User: One strand of this target, a DUF306 domain-containing protein from Bacteroidota, carries an arginine followed directly by two phenylalanines. How might an 81-residue minibinder settle against it?
Target: MKQRNNYLLLVLTIILFASCTNKETRTIAGNWEVLTVNDLSSFEYPADFFINLETMKIVGFSGCNRFFGSIKTLDNSLVFDKMGGTRKACPDMTSENLFLMAMQEVKSFSFNNENLQLLNENNEVLITLKSIAEEEEEE
Starting binder: PPRRRYRNYRELMEEYEPEEVVFLDILEQYEEEYGEEKPISELDEEDLREIFDDLFEATSDPEELFELFLEFVEEYRRRNQ

Here is the predicted structure of the unmutated complex.
Amino acid sequence: MKQRNNYLLLVLTIILFASCTNKETRTIAGNWEVLTVNDLSSFEYPADFFINLETMKIVGFSGCNRFFGSIKTLDNSLVFDKMGGTRKACPDMTSENLFLMAMQEVKSFSFNNENLQLLNENNEVLITLKSIAEEEEEE
Amino acid sequence: PPRRRYRNYRELMEEYEPEEVVFLDILEQYEEEYGEEKPISELDEEDLREIFDDLFEATSDPEELFELFLEFVEEYRRRNQ
Repeated sequence: MKQRNNYLLLVLTIILFASCTNKETRTIAGNWEVLTVNDLSSFEYPADFFINLETMKIVGFSGCNRFFGSIKTLDNSLVFDKMGGTRKACPDMTSENLFLMAMQEVKSFSFNNENLQLLNENNEVLITLKSIAEEEEEE
Repeated sequence: PPRRRYRNYRELMEEYEPEEVVFLDILEQYEEEYGEEKPISELDEEDLREIFDDLFEATSDPEELFELFLEFVEEYRRRNQ
């Protein structure tokens, strides 16, 4: 009698399909490039950063400087703190300053299609980001 | 720039803590600008304080981070001897 085997096969198939359609696999971990900061959407040197959820740390580039920080996150809440970085002066510091100020105001995140959105305490979008591939050393 | 190669942040953080990535950037910037005049191996703690105060900033714990910077410089020197 294969009735129990057929039931197990159907259950496995349903689980696989549910897993393939489950958006809970999207994560804030990994490499991100800034698309917008508030109303600013054009950057000579876009900010980018790496989020490590195993260590709860961030490291990146803010437009002129290298930066690091700590992350606190639960569900969709997200806070950056203990931030630091280099103090290099570039000819135009406006976009970096806006980015770093916005990062201090982040309280949560959401996904909009492929993009990550970082939100303030009023659920207003501060920063939008696209996922980027990790760069390897040139071959 | 021909002197530097891109590194994957994930691979970089296998070797370095996040603040050390910034310290490495500070030391590399110092070497590019001043390293021929006074190499890192010749810097004393007063020199390192001046470099740190000039090239680094943080929202919290600057004295604790300076101590970590000193430890990082000692390790950096050992790796490059």

Advisor: Every structure and binding effect we discuss is computed, not measured. The arginine is target Arg66, next to Phe67 and Phe68. In the starting model, Tyr9 on binder helix 1 hydrogen-bonds to Arg66, and Val22 on helix 2 packs against all three residues. Binder strand 1 pairs with the target's backbone at Gly85, while Arg10 forms a salt bridge with target Glu134. This design is the first incumbent.

User: Take the mutant with Glu19 to Pro on helix 2 and Phe56 to Met on strand 1. Is the interaction with the target likely to be reinforced by these substitutions?

Advisor: No, likely undermined, by a plain margin, so the incumbent stays. Glu19 and Phe56 both pack on target Phe68, and so do Pro19 and Met56. The contacts therefore don't explain the predicted loss. Met56 does give up an aromatic ring facing Phe68, which may matter.

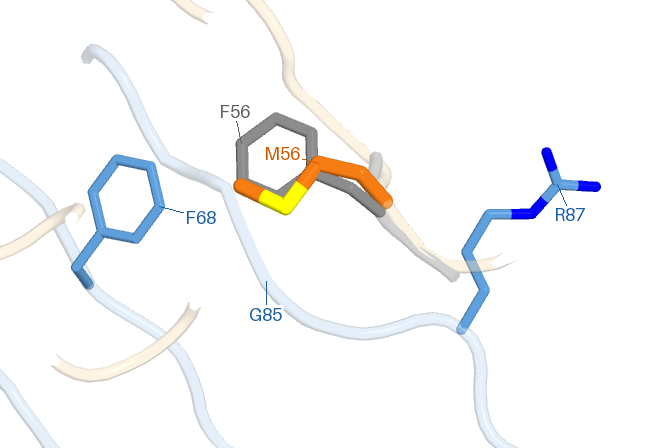
Phe56 to Met, with the old side chain gray, the new one orange and target Phe68, Gly85 and Arg87 blue. Each close-up shows one of several predicted models, with close polar atoms joined by dashes; the text follows the consensus of the predictions, so the two can differ.

User: Next, Leu55 to Gln at helix 3 and Ser60 to Asp in a loop. Would this mutant outcompete the incumbent for the target?

Advisor: Plausibly not; the prediction has them evenly matched, and the incumbent stays. Position 55 meets target Arg87 through backbone pairing, which Gln55 keeps. Asp60 packs on target Lys82, which Ser60 only grazes. Opposite charges should suit each other there, but no overall gain is predicted.

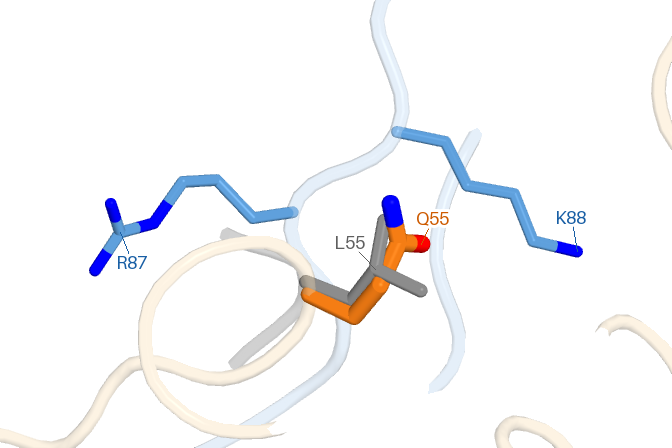
Leu55 to Gln, near target Arg87 and Lys88.

User: What about Pro18 to Ile, at helix 2, with Ser60 to Ile? If these were the only differences from the incumbent, would binding remain the same?

Advisor: No, it would decrease, and the predicted drop is large. The incumbent stays. Ile18 keeps Pro18's packing on target Lys57 and adds Val59 and Phe68, while Ile60 now packs on Lys82. Elsewhere, Tyr9 loses its hydrogen bond to Arg66, Val22 leaves Phe67 and Leu65 leaves Phe68. The bulkier side chains may disturb their neighbors.

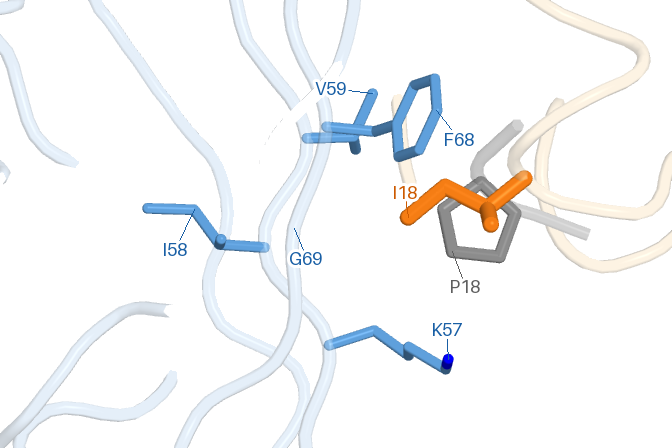
Pro18 to Ile, near target Lys57, Ile58, Val59, Phe68 and Gly69.

User: Now two helix 2 substitutions, Glu19 to Arg and Asp25 to Asn. Do they improve binding to the target?

Advisor: No, they make predicted binding far worse, and the incumbent stays. Glu19 packs on target Phe68 and Asp25 on Arg66. In the mutant the whole pose shifts, and neither Arg19 nor Asn25 holds a steady target contact. Asn25 lacks the negative charge that suits Arg66, a possible factor, but the pair can't be separated.

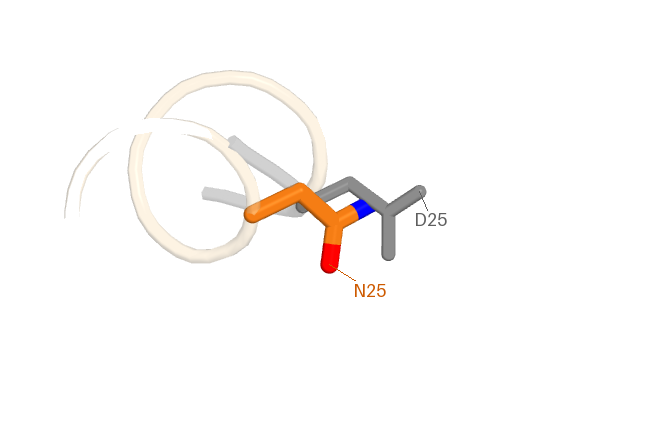
Asp25 to Asn, with the old binder laid onto the new pose and no target residue close enough to be drawn.

User: Consider Pro18 to Asp together with Leu65 to Asp on helix 4. Is this mutant predicted to bind the target more strongly?

Advisor: No, it appears to bind far more weakly, and the incumbent stays. Pro18 packs on target Lys57 and Leu65 on Phe68. The mutant can't be placed with confidence, so its new contacts can't be read. A charged Asp65 is probably a poor match for oily Phe68, though Asp18 changes at the same time.

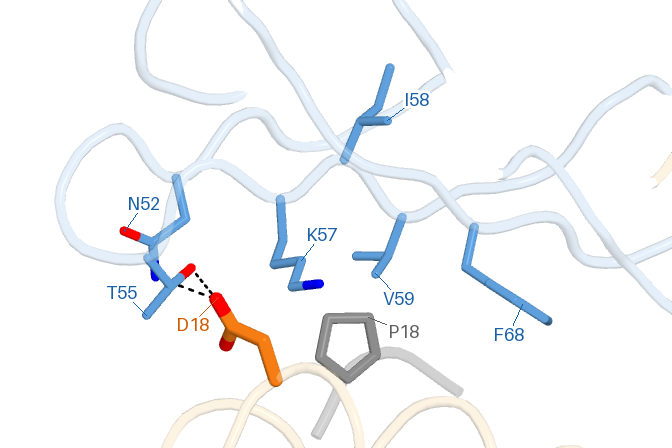
Pro18 to Asp, near target Asn52, Thr55, Lys57, Ile58, Val59 and Phe68.

User: Try Asp25 to Glu with Leu55 to Tyr. Is the interaction with the target likely to be reinforced?

Advisor: Yes, likely reinforced, by a plain margin in the prediction. Both substitutions carry forward into a new incumbent. Glu25 still packs on target Arg66 and adds a salt bridge that the shorter Asp25 lacks. Tyr55 keeps the backbone pairing with Arg87. The new charge pair is a likely reason, though the two changes arrive together.

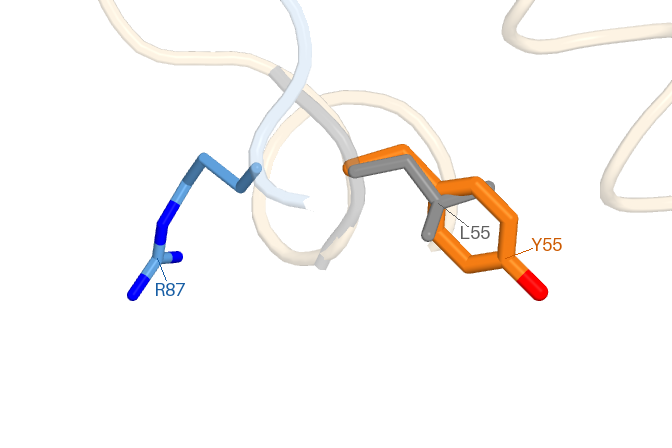
Leu55 to Tyr, near target Arg87.

User: From there, Tyr55 to Phe and Glu57 to Asn, the latter on strand 1. Would this mutant outcompete the incumbent?

Advisor: No, plausibly it would lose, by a wide predicted margin. The incumbent stays. Phe55 keeps the backbone pairing with target Arg87. Asn57 keeps its backbone pairing with Gly85 and its packing on Arg87, but loses Glu57's salt bridge to Arg87. Removing that negative charge probably hurts.

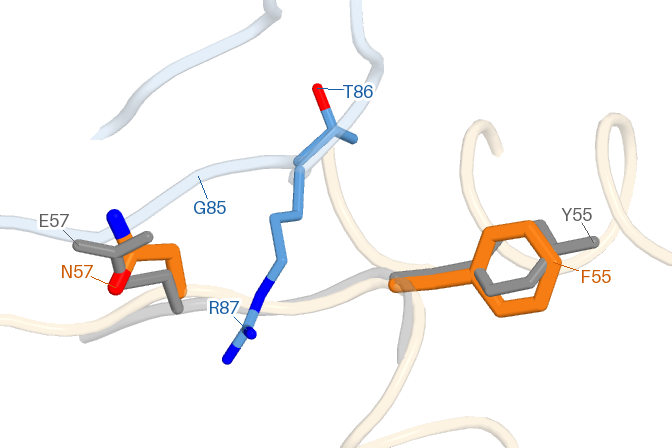
Glu57 to Asn and Tyr55 to Phe, near target Gly85, Thr86 and Arg87.

User: Suppose Tyr9 to Phe on helix 1 and Glu25 to Tyr on helix 2 were the only differences from the incumbent. Would binding remain the same?

Advisor: No, it would decrease plainly, according to the prediction, so the incumbent stays. Phe9 still packs on target Phe50, Val59 and Gly60, but loses the hydrogen bonds to Asp48 and Arg66. Tyr25 packs on Arg66 and Thr86 without Glu25's salt bridge. The lost polar contacts probably outweigh the added packing.

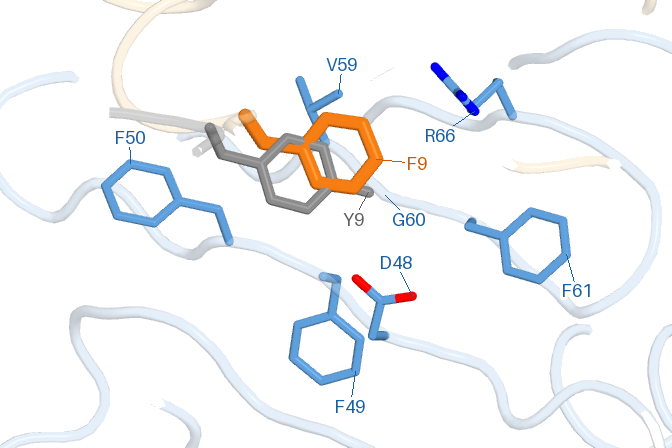
Tyr9 to Phe, near target Asp48, Phe49, Phe50, Val59, Gly60, Phe61 and Arg66.

User: Here are Asp54 to Asn on helix 3 and Thr59 to Glu in the following loop. Does the pair improve binding to the target?

Advisor: No, it's predicted to be roughly neutral, and the incumbent stays. Residue 54 only grazes target Arg87 either way. Glu59 keeps Thr59's bonds to Met83 and adds side-chain hydrogen bonds to Gln104 and the backbone of Lys82. The contacts don't show why these extras bring no gain.

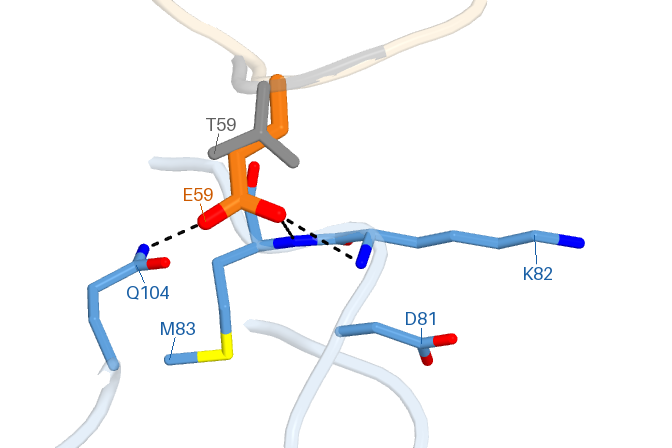
Thr59 to Glu, near target Asp81, Lys82, Met83 and Gln104.

User: Then Arg10 to Val on helix 1, with Ala58 to Ile on strand 1. Is this mutant predicted to bind more strongly?

Advisor: No, it appears to bind far more weakly, and the incumbent stays. Arg10 packs on target Phe50 and Glu134 and forms a salt bridge with Glu134. Val10 keeps the packing but has no charge to offer. Ile58, like Ala58, scarcely reaches Met83 and Gly84. The missing salt bridge is the likelier cause.

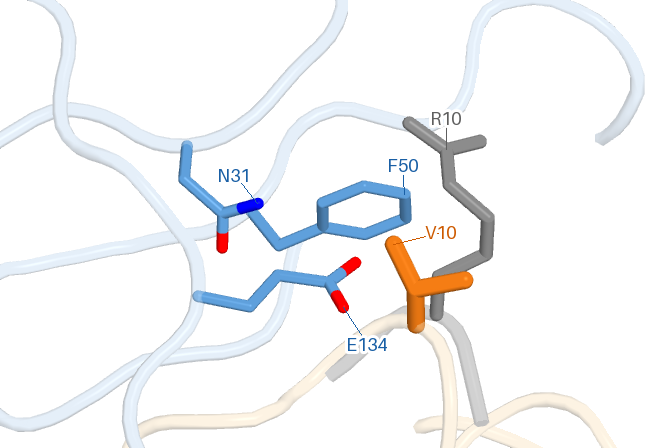
Arg10 to Val, near target Asn31, Phe50 and Glu134.

User: Now Tyr6 to Arg in the first loop and Pro18 to Ala at helix 2. Is the interaction likely to be reinforced by these substitutions?

Advisor: Yes, likely reinforced, by a plain predicted margin, and both carry forward in the new incumbent. Tyr6 only brushes target Arg66 and Glu137, whereas Arg6 packs on Asp48 and Ile132. Ala18 keeps Lys57 but gives up Val59. A positive side chain probably suits this acidic part of the target better, though Ala18 may contribute too.

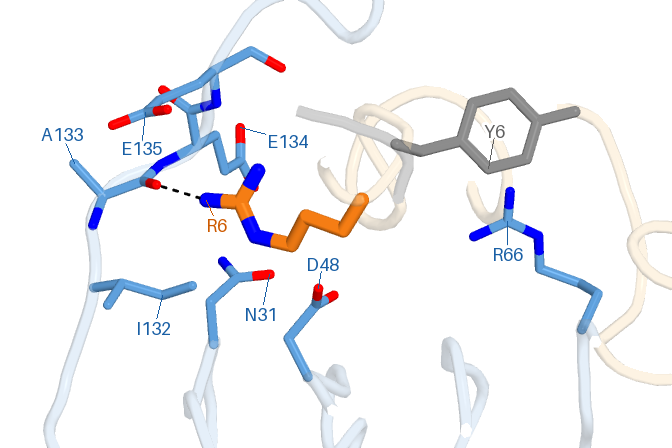
Tyr6 to Arg, near target Asn31, Asp48, Arg66, Ile132, Ala133, Glu134 and Glu135.

User: Against that design, Arg7 to His in the first loop and Phe56 to Tyr on strand 1. Would this mutant outcompete the incumbent?

Advisor: No, plausibly it would lose, and by a wide predicted margin. The incumbent stays. Arg7 packs on target Arg66 and forms a salt bridge with Glu137, which His7 merely grazes. Tyr56 keeps Phe68 and Gly85 but leaves Gly84. Glu25 also loses its salt bridge to Arg66. Weakened charge pairing is a plausible reason, but the two substitutions aren't separated.

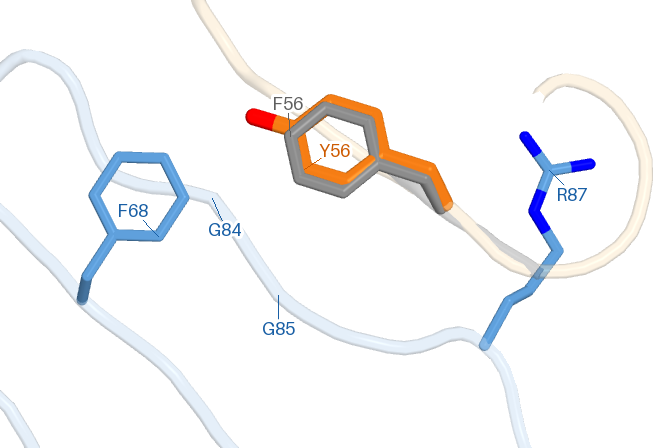
Phe56 to Tyr, near target Phe68, Gly84, Gly85 and Arg87.

User: If Arg10 to Lys and Phe56 to Lys were the only differences from the incumbent, would binding remain the same?

Advisor: No, it would decrease, with a large predicted loss, and the incumbent stays. Lys10 still packs on target Phe50 and Glu134, but the modelled salt bridge is gone. Lys56 leaves Phe68 and only grazes Gly85 and Arg87. A charged chain is probably a poor replacement for an aromatic ring there.

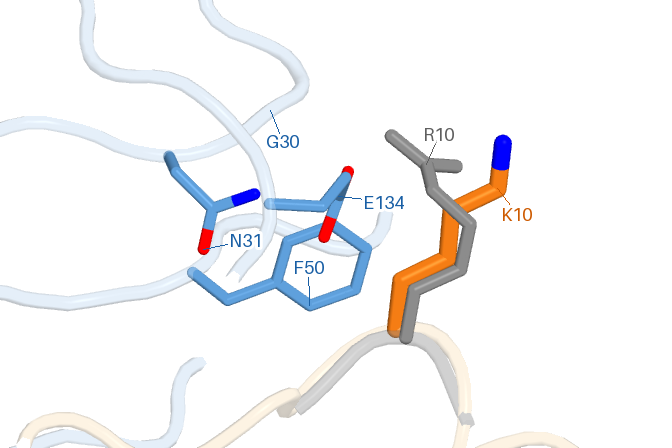
Arg10 to Lys, near target Gly30, Asn31, Phe50 and Glu134.

User: Back on helix 2, take Glu19 to Ser and Val22 to Ile. Do they improve binding to the target?

Advisor: No, they make predicted binding far worse, so the incumbent stays. Ser19 still packs on target Phe68 but loses Glu19's salt bridge to Lys57. Ile22 keeps all of Val22's contacts: Arg66, Phe67, Phe68 and Gly85. Farther away, Arg7 loses its salt bridge to Glu137. Lost charge pairing may explain the drop, although Ile22 can't be cleared.

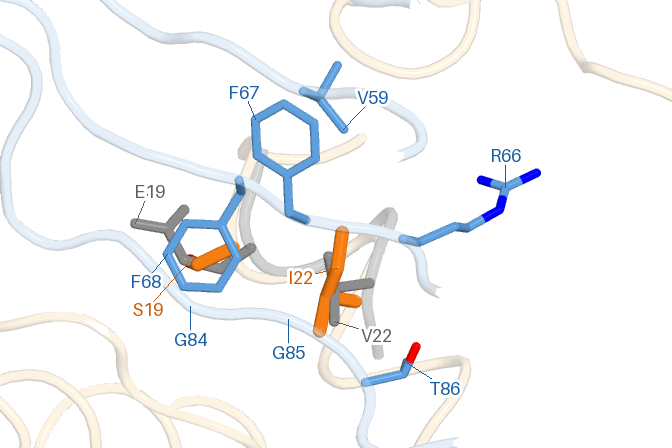
Val22 to Ile and Glu19 to Ser, near target Val59, Arg66, Phe67, Phe68, Gly84, Gly85 and Thr86.

User: Next, Arg10 to Ile with Glu57 to Asn. Is this mutant predicted to bind the target more strongly?

Advisor: No, it appears to bind plainly more weakly, and the incumbent stays. Ile10 packs on target Phe50 and Glu134 and gains a backbone hydrogen bond to Glu134, but loses the salt bridge. Asn57 keeps its pairing with Gly85 and loses its salt bridge to Arg87. Two charge pairs vanish together, a likely reason for the decline.

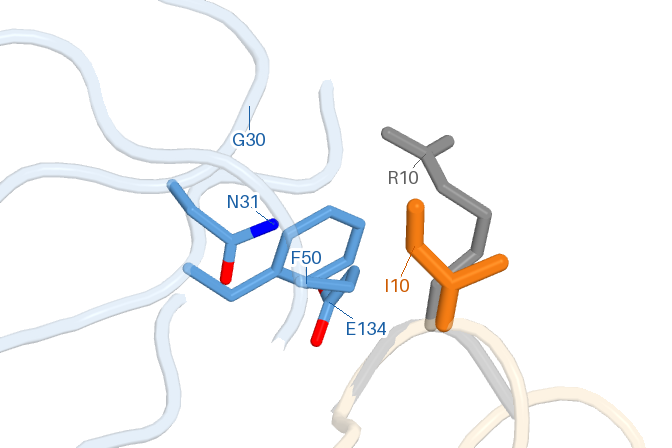
Arg10 to Ile, near target Gly30, Asn31, Phe50 and Glu134.

User: In the first loop, Arg4 to Tyr and Arg5 to Lys. Is the interaction likely to be reinforced by these substitutions?

Advisor: No, likely left as is, in the prediction, and the incumbent stays. Arg4 only grazes target Phe61, while Tyr4 packs on Tyr45 and Phe61 and hydrogen-bonds to Asp48. Lys5 packs on Glu138, where Arg5 had grazed Asp48. Why these added contacts bring no benefit isn't clear from the model.

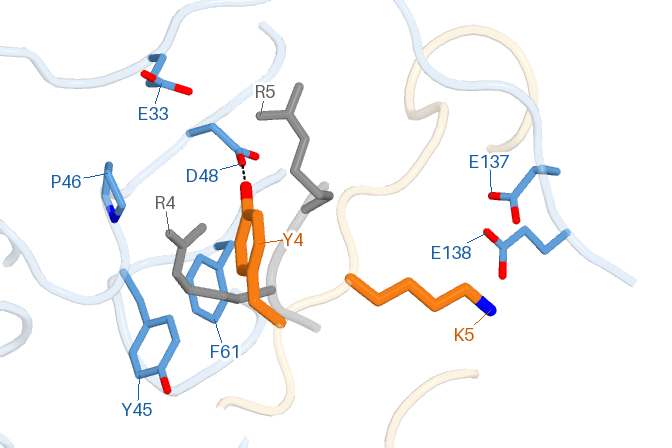
Arg5 to Lys and Arg4 to Tyr, near target Glu33, Tyr45, Pro46, Asp48, Phe61, Glu137 and Glu138.

User: Now Tyr55 to Thr and Thr59 to Asp. Would this mutant outcompete the incumbent?

Advisor: Yes, plausibly it would, by a plain predicted margin. Both substitutions carry forward in the new incumbent. Thr55 keeps the backbone pairing with target Arg87. Asp59 keeps the bonds to Met83 and adds packing on Lys82. Its negative charge may suit Lys82, but Glu59 came out level earlier, so the cause stays open.

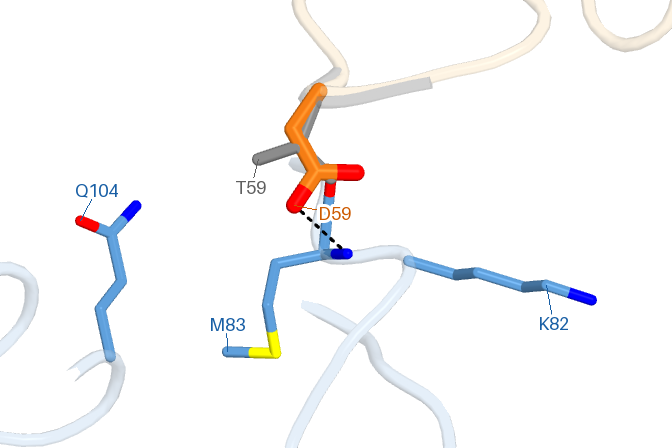
Thr59 to Asp, near target Lys82, Met83 and Gln104.

User: And if Glu19 to Ile and Glu57 to Asp were the only differences from that incumbent, would binding remain the same?

Advisor: No, it would decrease, by a large predicted margin, and the incumbent stays. Ile19 still packs on target Phe68 but loses the salt bridge to Lys57. Asp57 keeps its pairing with Gly85 and its packing on Arg87. The missing charge at position 19 is a plausible reason, though shortening residue 57 may also count.

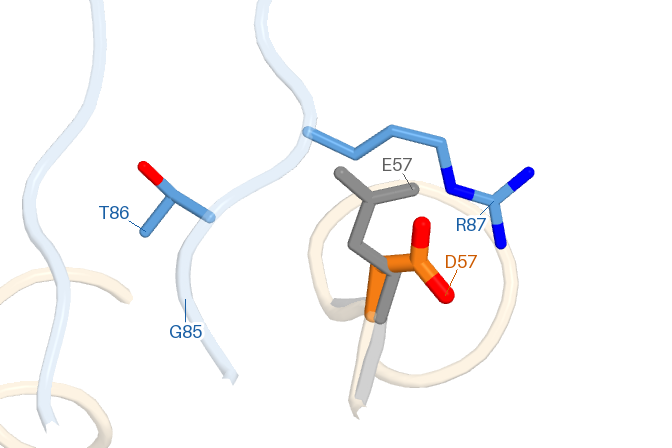
Glu57 to Asp, near target Gly85, Thr86 and Arg87.

User: Which design stands at the end, and what does this target seem to want?

Advisor: The last incumbent is the overall best, with a large predicted improvement over the start. It carries Arg6, Ala18, Glu25, Thr55 and Asp59.
Final binder: PPRRRRRNYRELMEEYEAEEVVFLEILEQYEEEYGEEKPISELDEEDLREIFDDTFEADSDPEELFELFLEFVEEYRRRNQ

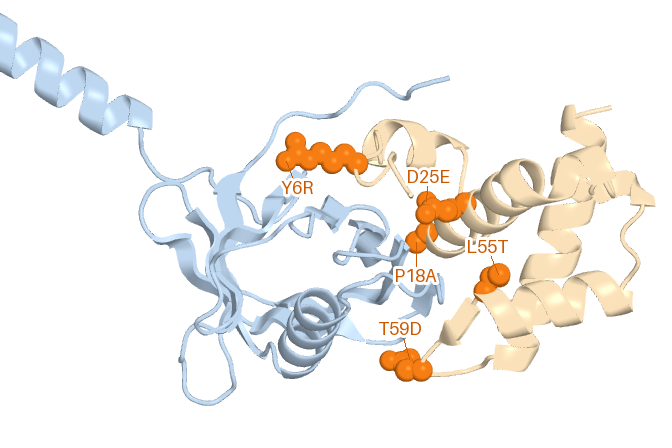
The whole final complex, with the target pale blue, the binder pale orange and the side chains that differ from the start as orange spheres.

The predictions favor charge pairs around an oily center. Glu25 suits target Arg66, and Glu19 suits Lys57. Arg7 and Arg10 face Glu137 and Glu134, and Arg6 meets other acidic residues nearby. Every replacement tried at 7, 10 or 19 sits in a losing pair, even Lys10, which keeps the charge.

In the center, the predictions favor Tyr9, with a ring for Phe50 and Val59 and a polar group for Arg66. They also favor keeping Val22, Phe56 and Leu65 by Phe68. Met, Tyr and Lys at 56 all fall in losing pairs, as does Asp65.

On strand 1, Glu57 looks worth keeping, since both Asn and Asp accompany losses. Position 55 works mainly through its backbone and tolerates several side chains. At 59, Asp appears in a winning pair, while Glu comes out level. Small Ala18 looks safer than Ile or Asp. Since substitutions were always paired, these single-position lessons remain tentative.